Side-chain swaps in a nanobody against an HxlR-type helix-turn-helix protein

The most distinctive residue at this site is a methionine on one of the target's helices, ringed by several nanobody side chains at once. The target is an HTH hxlR-type domain-containing protein from Actinomycetes, possibly just one domain of it. Every structure and binding outcome here is computed, and nothing has been measured.

Target sequence: MSEKMLTQTLRALERDGLVRRTIHPEIPPRVEYELTELGVTLRGPLLALTDWSMRHMNEVLEARAAYDQGKEAAHESAS

Starting nanobody: QVQLQESGGGLVQAGGSLRLSCAASGSLSSLYIVGWYRQAPGKLRELVAAITDGGIIRYADSVKGRFTISRDNAKNTVYLQMNSLKAEDTAVYYCNAIQFTRRKITHYWGQGTQVTVSS

Predicted structure:
Amino acid sequence: MSEKMLTQTLRALERDGLVRRTIHPEIPPRVEYELTELGVTLRGPLLALTDWSMRHMNEVLEARAAYDQGKEAAHESAS
Amino acid sequence: QVQLQESGGGLVQAGGSLRLSCAASGSLSSLYIVGWYRQAPGKLRELVAAITDGGIIRYADSVKGRFTISRDNAKNTVYLQMNSLKAEDTAVYYCNAIQFTRRKITHYWGQGTQVTVSS
Repeated sequence: MSEKMLTQTLRALERDGLVRRTIHPEIPPRVEYELTELGVTLRGPLLALTDWSMRHMNEVLEARAAYDQGKEAAHESAS
Repeated sequence: QVQLQESGGGLVQAGGSLRLSCAASGSLSSLYIVGWYRQAPGKLRELVAAITDGGIIRYADSVKGRFTISRDNAKNTVYLQMNSLKAEDTAVYYCNAIQFTRRKITHYWGQGTQVTVSS
């Protein structure tokens, strides 16, 4: 989960030209993200976001589950 | 360059215990997050436990209270103590690390160790 969230963020930054991704064809593959000159300015925020997600991702997943259950309950009521 | 090697897997009866080890070839203290993932046949790889260099720990809900992650920087090793094992814990367990250097973020994976829990 937290690796997935970091990966999703890094992929968005790749699209924005802030990181460059390299996949080394090892077994298992090694994935490396290099920060561009502008991307280096995001290293601190990326660490902070990663630290935040380590502390809070279980709460986020609980909230997502509750939202999804509420959406299903509302759907069942309307049908 | 970091290489991760898992050990400690095997066959164990339900209710039993195993301790997995992940040895890092470089300094463990240079790795921001180290953790354990598992993949059962026919399922997606899922997080089991992770620990940061600052000591923040996260567990999957399915293992909370039964598994304990720890790191020993002097031995460059991360441990997963698995207690009260269930058949559902059967999987290949992978060590994972995320390294932040000045300009790079690198994901490292081990080759995996099989854990099989029998009834």

Numbering runs sequentially along each chain, with no antibody scheme applied. In the starting model, the binder's CDR1 and CDR2 gather around that methionine, Met54. CDR3 runs alongside the target's strand from Arg30 to Leu35 and also reaches helical residues such as Leu6, Leu10 and Leu47. All swaps are in the binder, and each variant is compared with the baseline, meaning the best design so far.

1. On a quick pass, T101Y with R103Y seems to hurt predicted binding badly. In the baseline's CDR3, Thr101 hydrogen-bonds through its backbone to target Arg43. Binder Arg103 pairs with the backbone of target Leu35, lies against Val40 and forms a salt bridge with Glu37. Tyrosine cannot keep that charge pair, and two new rings may crowd the loop. The variant has no reliable docked model, so this is only a guess, and both swaps are dropped.

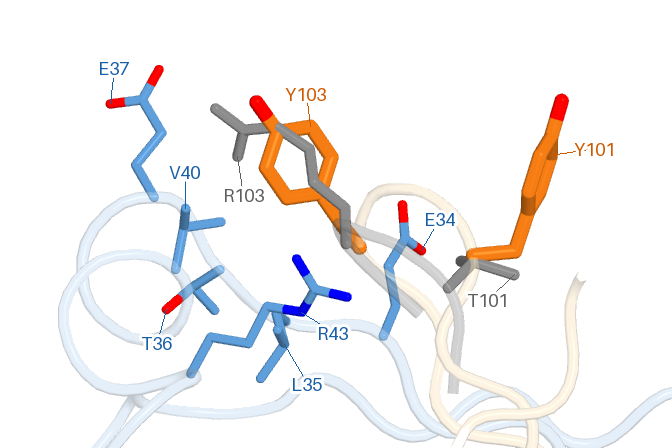
R103Y and T101Y near target Leu35, Glu37, Val40 and Arg43, with old side chains in gray, new ones in orange and target residues in blue. Throughout, dashed lines are the polar contacts of just the one model drawn; the description keeps to bonds found in a majority of the models.

2. With R58W in place, the target is predicted to be engaged less well than by the baseline. The binder's Arg58, in CDR2, touches target Met1 and Met57 and hydrogen-bonds to Ser2 and Asn58. A rigid indole may struggle to reproduce that reach in this setting, but its placement is too uncertain to tell. The baseline stays.

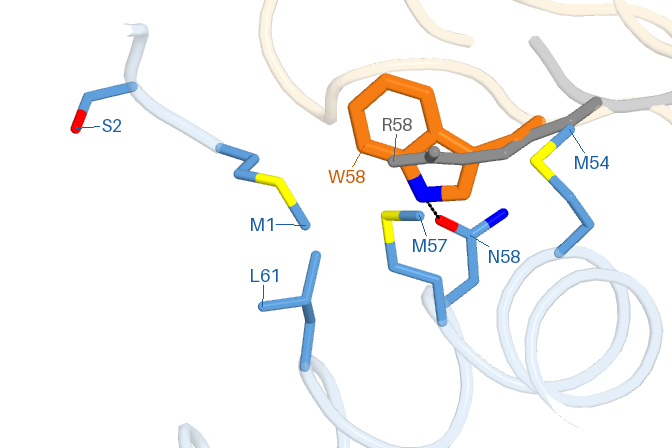
R58W beside target Met1, Ser2, Met57 and Asn58.

3. R58Y, T101D and T106Y together probably make a worse binder, going by the prediction. They alter the CDR2 arginine, the threonine by target Arg43 and the threonine resting on target Arg30. An aspartate near an arginine looks attractive, but the original bond to Arg43 comes from the binder's backbone and needs no charge. With no dependable pose, the loss cannot be assigned, and nothing is kept.

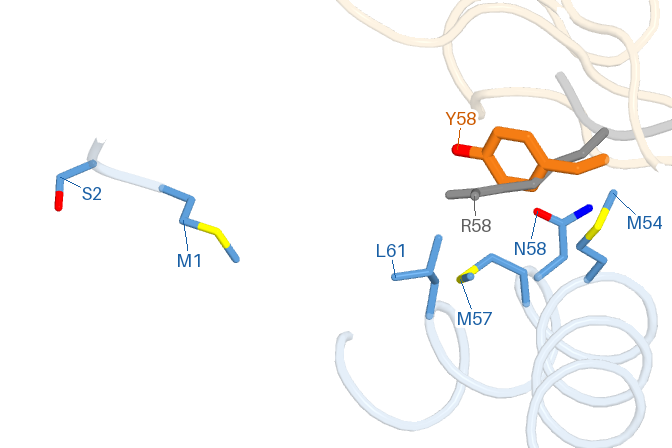
R58Y with target Met1, Ser2, Met57 and Asn58 around it.

4. Following Y32T, K104R and H107V, the target is expected to be bound about as well as by the baseline. In CDR1, Tyr32 leans on target Leu47 and Thr50 and hydrogen-bonds to the Leu47 backbone, whereas threonine only grazes Leu47. In CDR3, Arg104 still meets target Glu34 but lacks the lysine's salt bridge to Glu32. Val107 keeps the backbone pairing with target Val31 while giving up the histidine's contacts with Glu3 and Tyr33. The bridge from binder Arg103 to target Glu37 also goes. These losses don't explain a tie, though they suggest the salt bridges are dispensable. The baseline is unchanged.

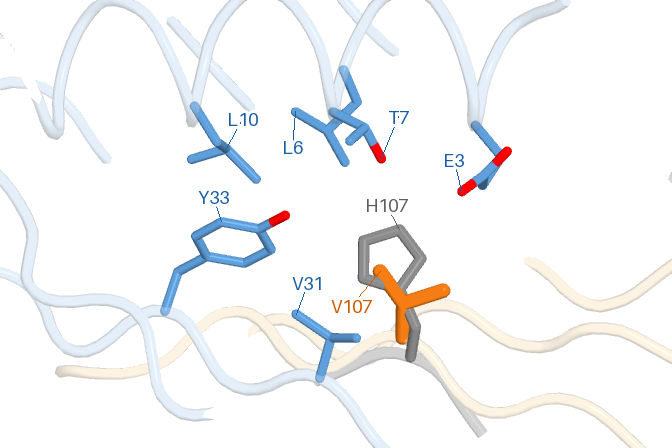
H107V near target Glu3, Val31 and Tyr33.

5. The binder with I56F, Y59S and T106K is predicted to fall far short of the baseline. Its original Ile56, in CDR2, sits against target Met54 and Arg55, and Tyr59 makes a backbone hydrogen bond to target Asn58. Phenylalanine may be too bulky for the first spot, while Lys106 would bring positive charge toward target Arg30. No trustworthy complex emerges to test either idea, and the swaps are discarded.

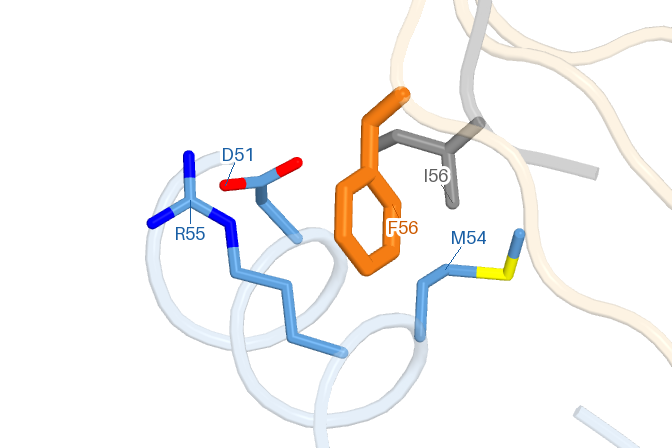
I56F next to target Asp51, Met54 and Arg55.

6. Y32L and T106H in the binder greatly weaken predicted binding. Leucine cannot make the tyrosine's side-chain hydrogen bond to the backbone of target Leu47, and histidine replaces a compact, strand-friendly threonine beside target Arg30. The new pose is unresolved. Since variant 4 ties without Tyr32, losing that ring is not a sufficient explanation. Neither swap carries forward.

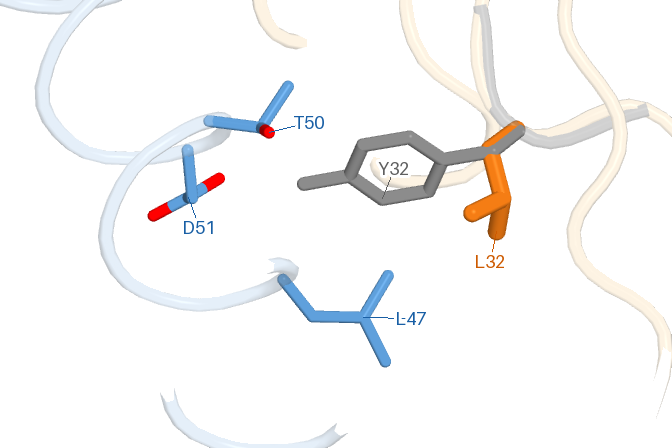
Y32L, laid onto the earlier design's pose, with target Leu47, Thr50 and Asp51.

7. At first look, A50V, R58Y and T106H seem very damaging to predicted binding. Binder Ala50 in CDR2 lies directly against target Met54, where valine may not have room. The other swaps again disturb the residues facing target Asn58 and Arg30. The model cannot place this variant with confidence, so there is no single culprit and the baseline stands.

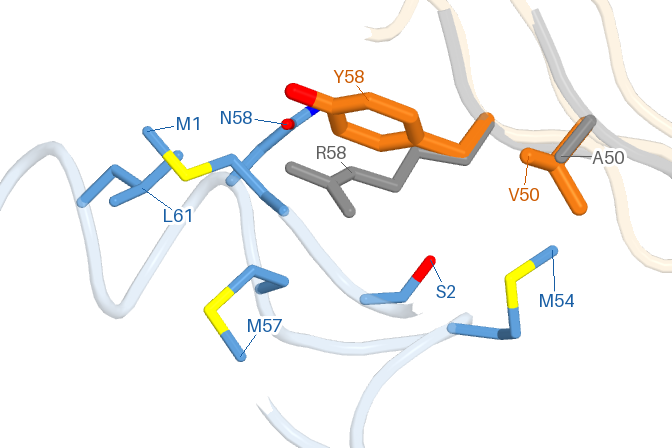
R58Y and A50V, laid onto the earlier design's pose, near target Met54, Met57 and Asn58.

8. With R58Y and F100L in place, modelled engagement is worse than the baseline's. The binder's Phe100, in CDR3, spans target Leu6 and Leu47. Leucine is still hydrophobic but offers less surface to fill that space. The docking is uncertain, and R58Y accompanies a loss each time it appears, so F100L may not be responsible. Both are set aside.

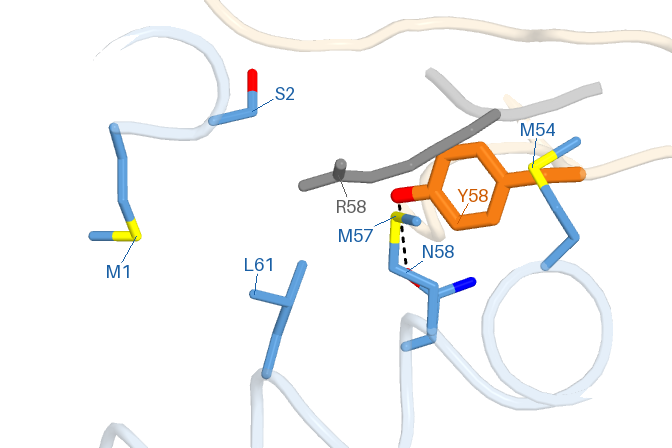
R58Y facing target Ser2, Met57, Asn58 and Leu61.

9. I33Q alone probably gives a much worse binder, according to the model. Binder Ile33 in CDR1 is part of the hydrophobic ring around target Met54. A polar amide there plausibly gives up that contact without finding a good partner in this background, although no reliable pose confirms it. Isoleucine stays.

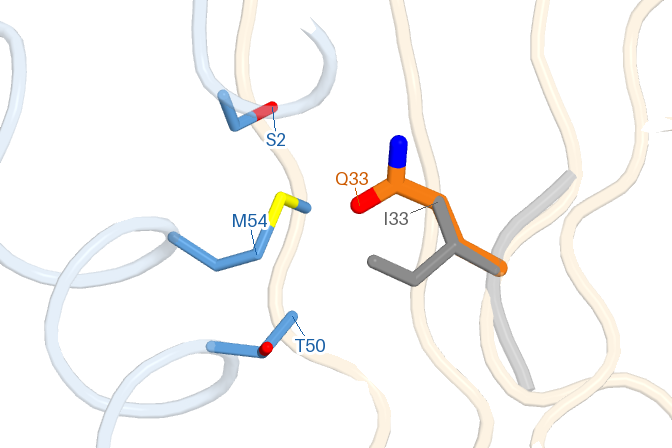
I33Q, laid onto the earlier design's pose, beside target Ser2, Thr50 and Met54.

10. Following H107I, the target is predicted to be bound better than by the baseline. Binder Ile107 retains the histidine's backbone pairing with target Val31 and its contact with Glu3, but no longer touches Tyr33. Elsewhere, binder Phe100 gains contact with target Arg43, binder Arg103 adds a hydrogen bond to the target's Leu35 backbone, and binder Tyr32 loses its bond to target Leu47. Beta-branched side chains favor extended strands, so isoleucine may steady the pairing. Valine shares that shape and could be offsetting losses in variant 4, though it misses target Glu3. H107I enters the baseline.

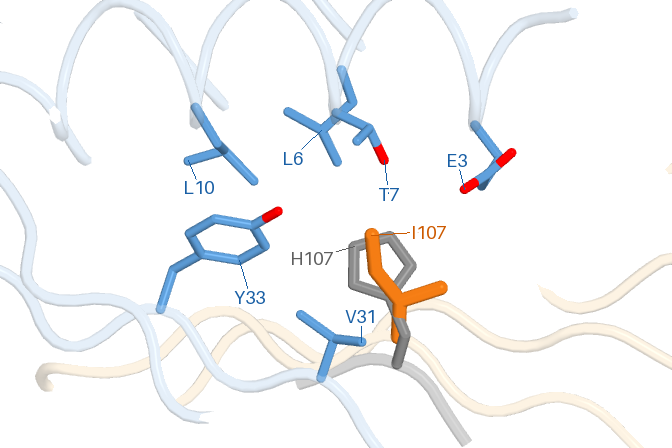
H107I among target Glu3, Leu6, Val31 and Tyr33.

11. The binder with R102E and K104V is predicted to outbind the baseline. In CDR3, Arg102 only brushes target Arg43, and Glu102 is similarly peripheral to Leu35 and Arg43. Val104 trades the lysine's salt bridge with target Glu32 for plain contact with Glu32 and Glu34. The backbone bond from binder Tyr59 to target Asn58 reappears. Removing a positive charge near target Arg43 could help, as could another beta-branched residue in the strand, but the two effects are not separated. Both swaps are kept.

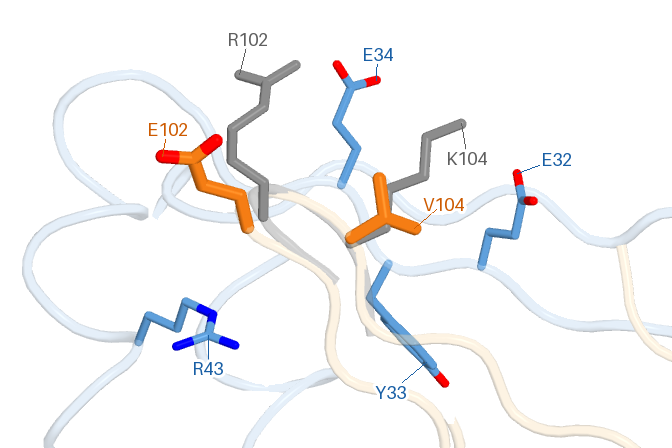
K104V and R102E with target Glu32, Glu34 and Arg43.

12. Y32L and I56V in the binder sharply weaken computed binding. Tyr32 covers target Leu47 and Thr50, and Ile56 covers target Met54 and Arg55. Both replacements are smaller and may leave this helix poorly covered, but there is no credible docked model to check. The baseline holds.

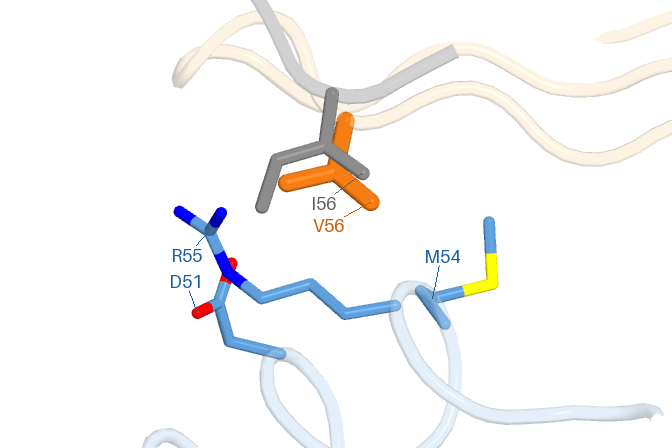
I56V by target Asp51, Met54 and Arg55.

13. On a quick pass, I33Q, R58W and Y108R seem to help predicted binding. Binder Gln33 leaves target Met54 and hydrogen-bonds to the backbone of Met1. Binder Trp58 gives up the arginine's contacts with target Met1 and Met54, lies along Met57, Asn58 and Leu61, and keeps a hydrogen bond to Asn58. Binder Tyr32 gains hydrogen bonds to target Thr50 and Asp51. On the other side of the ledger, Arg108 in CDR3 rests on target Arg30 as the tyrosine did but brings like charges together. Binder Gln1 also loses target Arg30, and binder Tyr59 loses its bond to target Asn58.

I33Q and R58W each lose alone in the starting design, so their effect evidently depends on context. Perhaps tryptophan frees target Met1 for glutamine, or perhaps the CDR3 changes matter. No one swap can take the credit, and all three join the baseline.

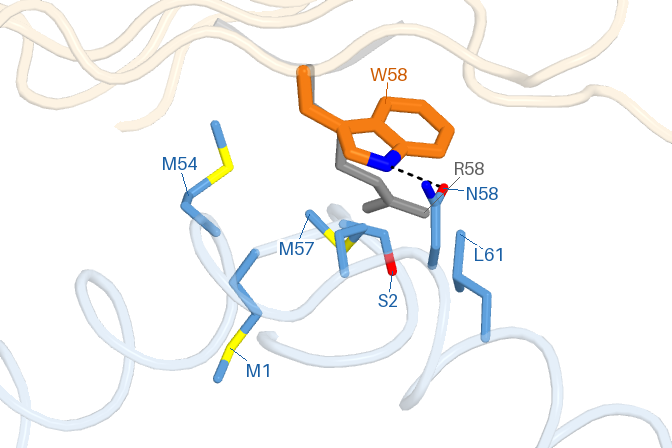
R58W alongside target Met57, Asn58 and Leu61.

14. With R103Y in place, the target is predicted to be engaged about as well as by the baseline. Binder Tyr103 preserves the backbone pairing with target Leu35 and the contact with Val40. The arginine's extra bond to Leu35 disappears, as does the contact between binder Val104 and target Glu34. Charge therefore looks optional here, which casts suspicion on T101Y in variant 1, although the backgrounds differ. Arginine is retained.

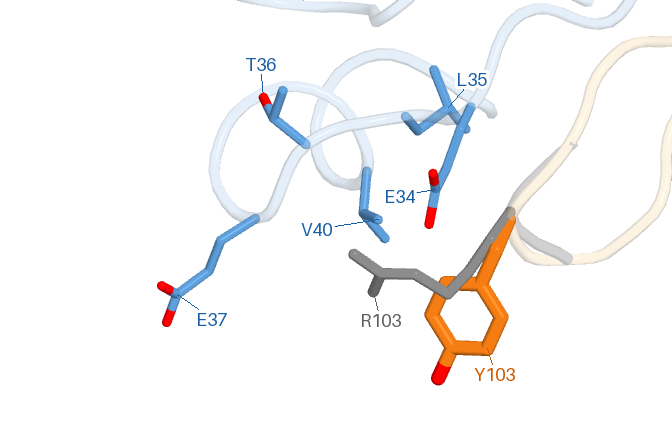
R103Y near target Leu35, Glu37 and Val40.

15. Q33R is probably a far worse binder, as modelled. Binder Arg33 still hydrogen-bonds to the backbone of target Met1 and even adds contact with Met54, while binder Tyr32 loses its bond to target Thr50. Those small changes hardly explain such a large drop. One possibility is that a long, charged side chain is costly to enclose beside the methionine. Glutamine stays.

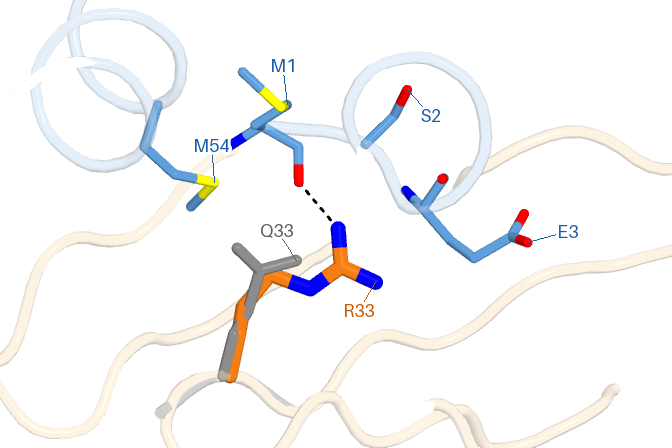
Q33R with target Met1, Ser2, Glu3 and Met54.

16. Following Y32F and R103N, the target is expected to be bound much less well than by the baseline. Phenylalanine removes the hydroxyl from binder Tyr32, which now hydrogen-bonds with target Thr50 and Asp51. Asparagine at binder position 103 may be too short to cover target Val40 as arginine and tyrosine do. Either could matter, but the pose is too doubtful to say, and neither is adopted.

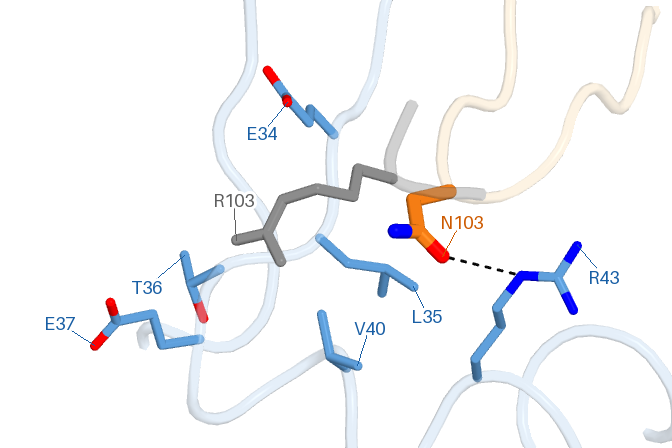
R103N close to target Leu35, Glu37 and Val40.

17. The binder with I56L and I105L is predicted to underperform the baseline by a wide margin. Leu56 meets the same target residues as the isoleucine: Asp51, Met54 and Arg55. In CDR3, Leu105 keeps the contact with target Leu10 and the backbone pairing with Tyr33, and adds contact with Leu6 and Tyr33. The contacts offer no explanation for the loss. Both swaps remove beta-branching, so shape or backbone preference may be involved. The isoleucines stay.

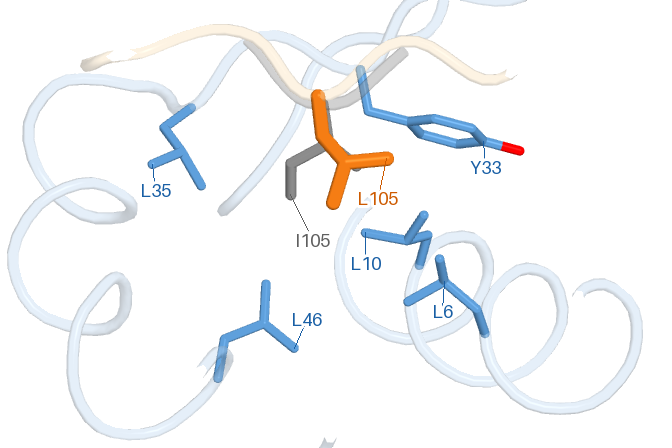
I105L among target Leu6, Leu10 and Tyr33.

The best design overall is variant 13, which carries I33Q, R58W, R102E, K104V, H107I and Y108R. It is predicted to bind far better than the starting nanobody, with moderate confidence in the modelled interface.

Final nanobody: QVQLQESGGGLVQAGGSLRLSCAASGSLSSLYQVGWYRQAPGKLRELVAAITDGGIIWYADSVKGRFTISRDNAKNTVYLQMNSLKAEDTAVYYCNAIQFTERVITIRWGQGTQVTVSS

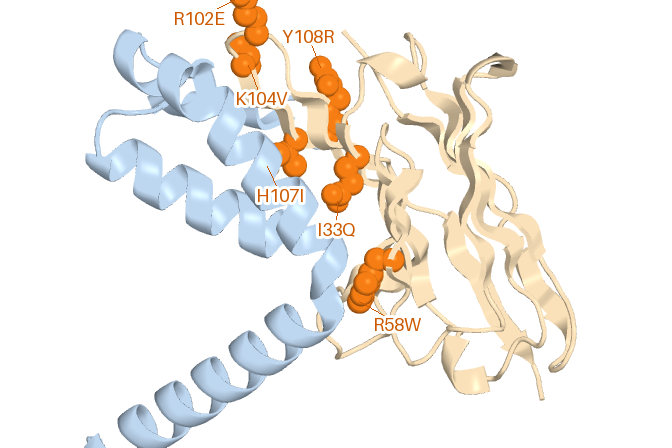
The whole final complex, with the target in pale blue, the binder in pale orange and side chains that differ from the start as orange spheres.

So what does this target want? The predictions favor a CDR3 strand that pairs, through binder positions 103, 105 and 107, with the backbone of target Leu35, Tyr33 and Val31. Beta-branched residues suit the stretch from 104 to 107, with Ile107 the only gain shown by a single swap. Binder Ile98, Phe100 and Ile105 supply hydrophobic cover for the target's leucines. Position 103 accepts arginine or tyrosine against target Val40, and salt bridges to the strand's glutamates appear unnecessary.

Around target Met54, the predictions favor keeping binder Ala50, Thr52 and Ile56, with Tyr32 offering a ring and a hydroxyl to target Thr50 and Asp51. Binder Gln33 and Trp58 are favored only in the full combination, alongside Arg108, whose own value is unknown. The clearest thing to avoid is arginine at binder position 33. Be wary too of replacing binder Thr101, Thr106 or Ile56, since every such variant is predicted to lose, though always in company with other swaps.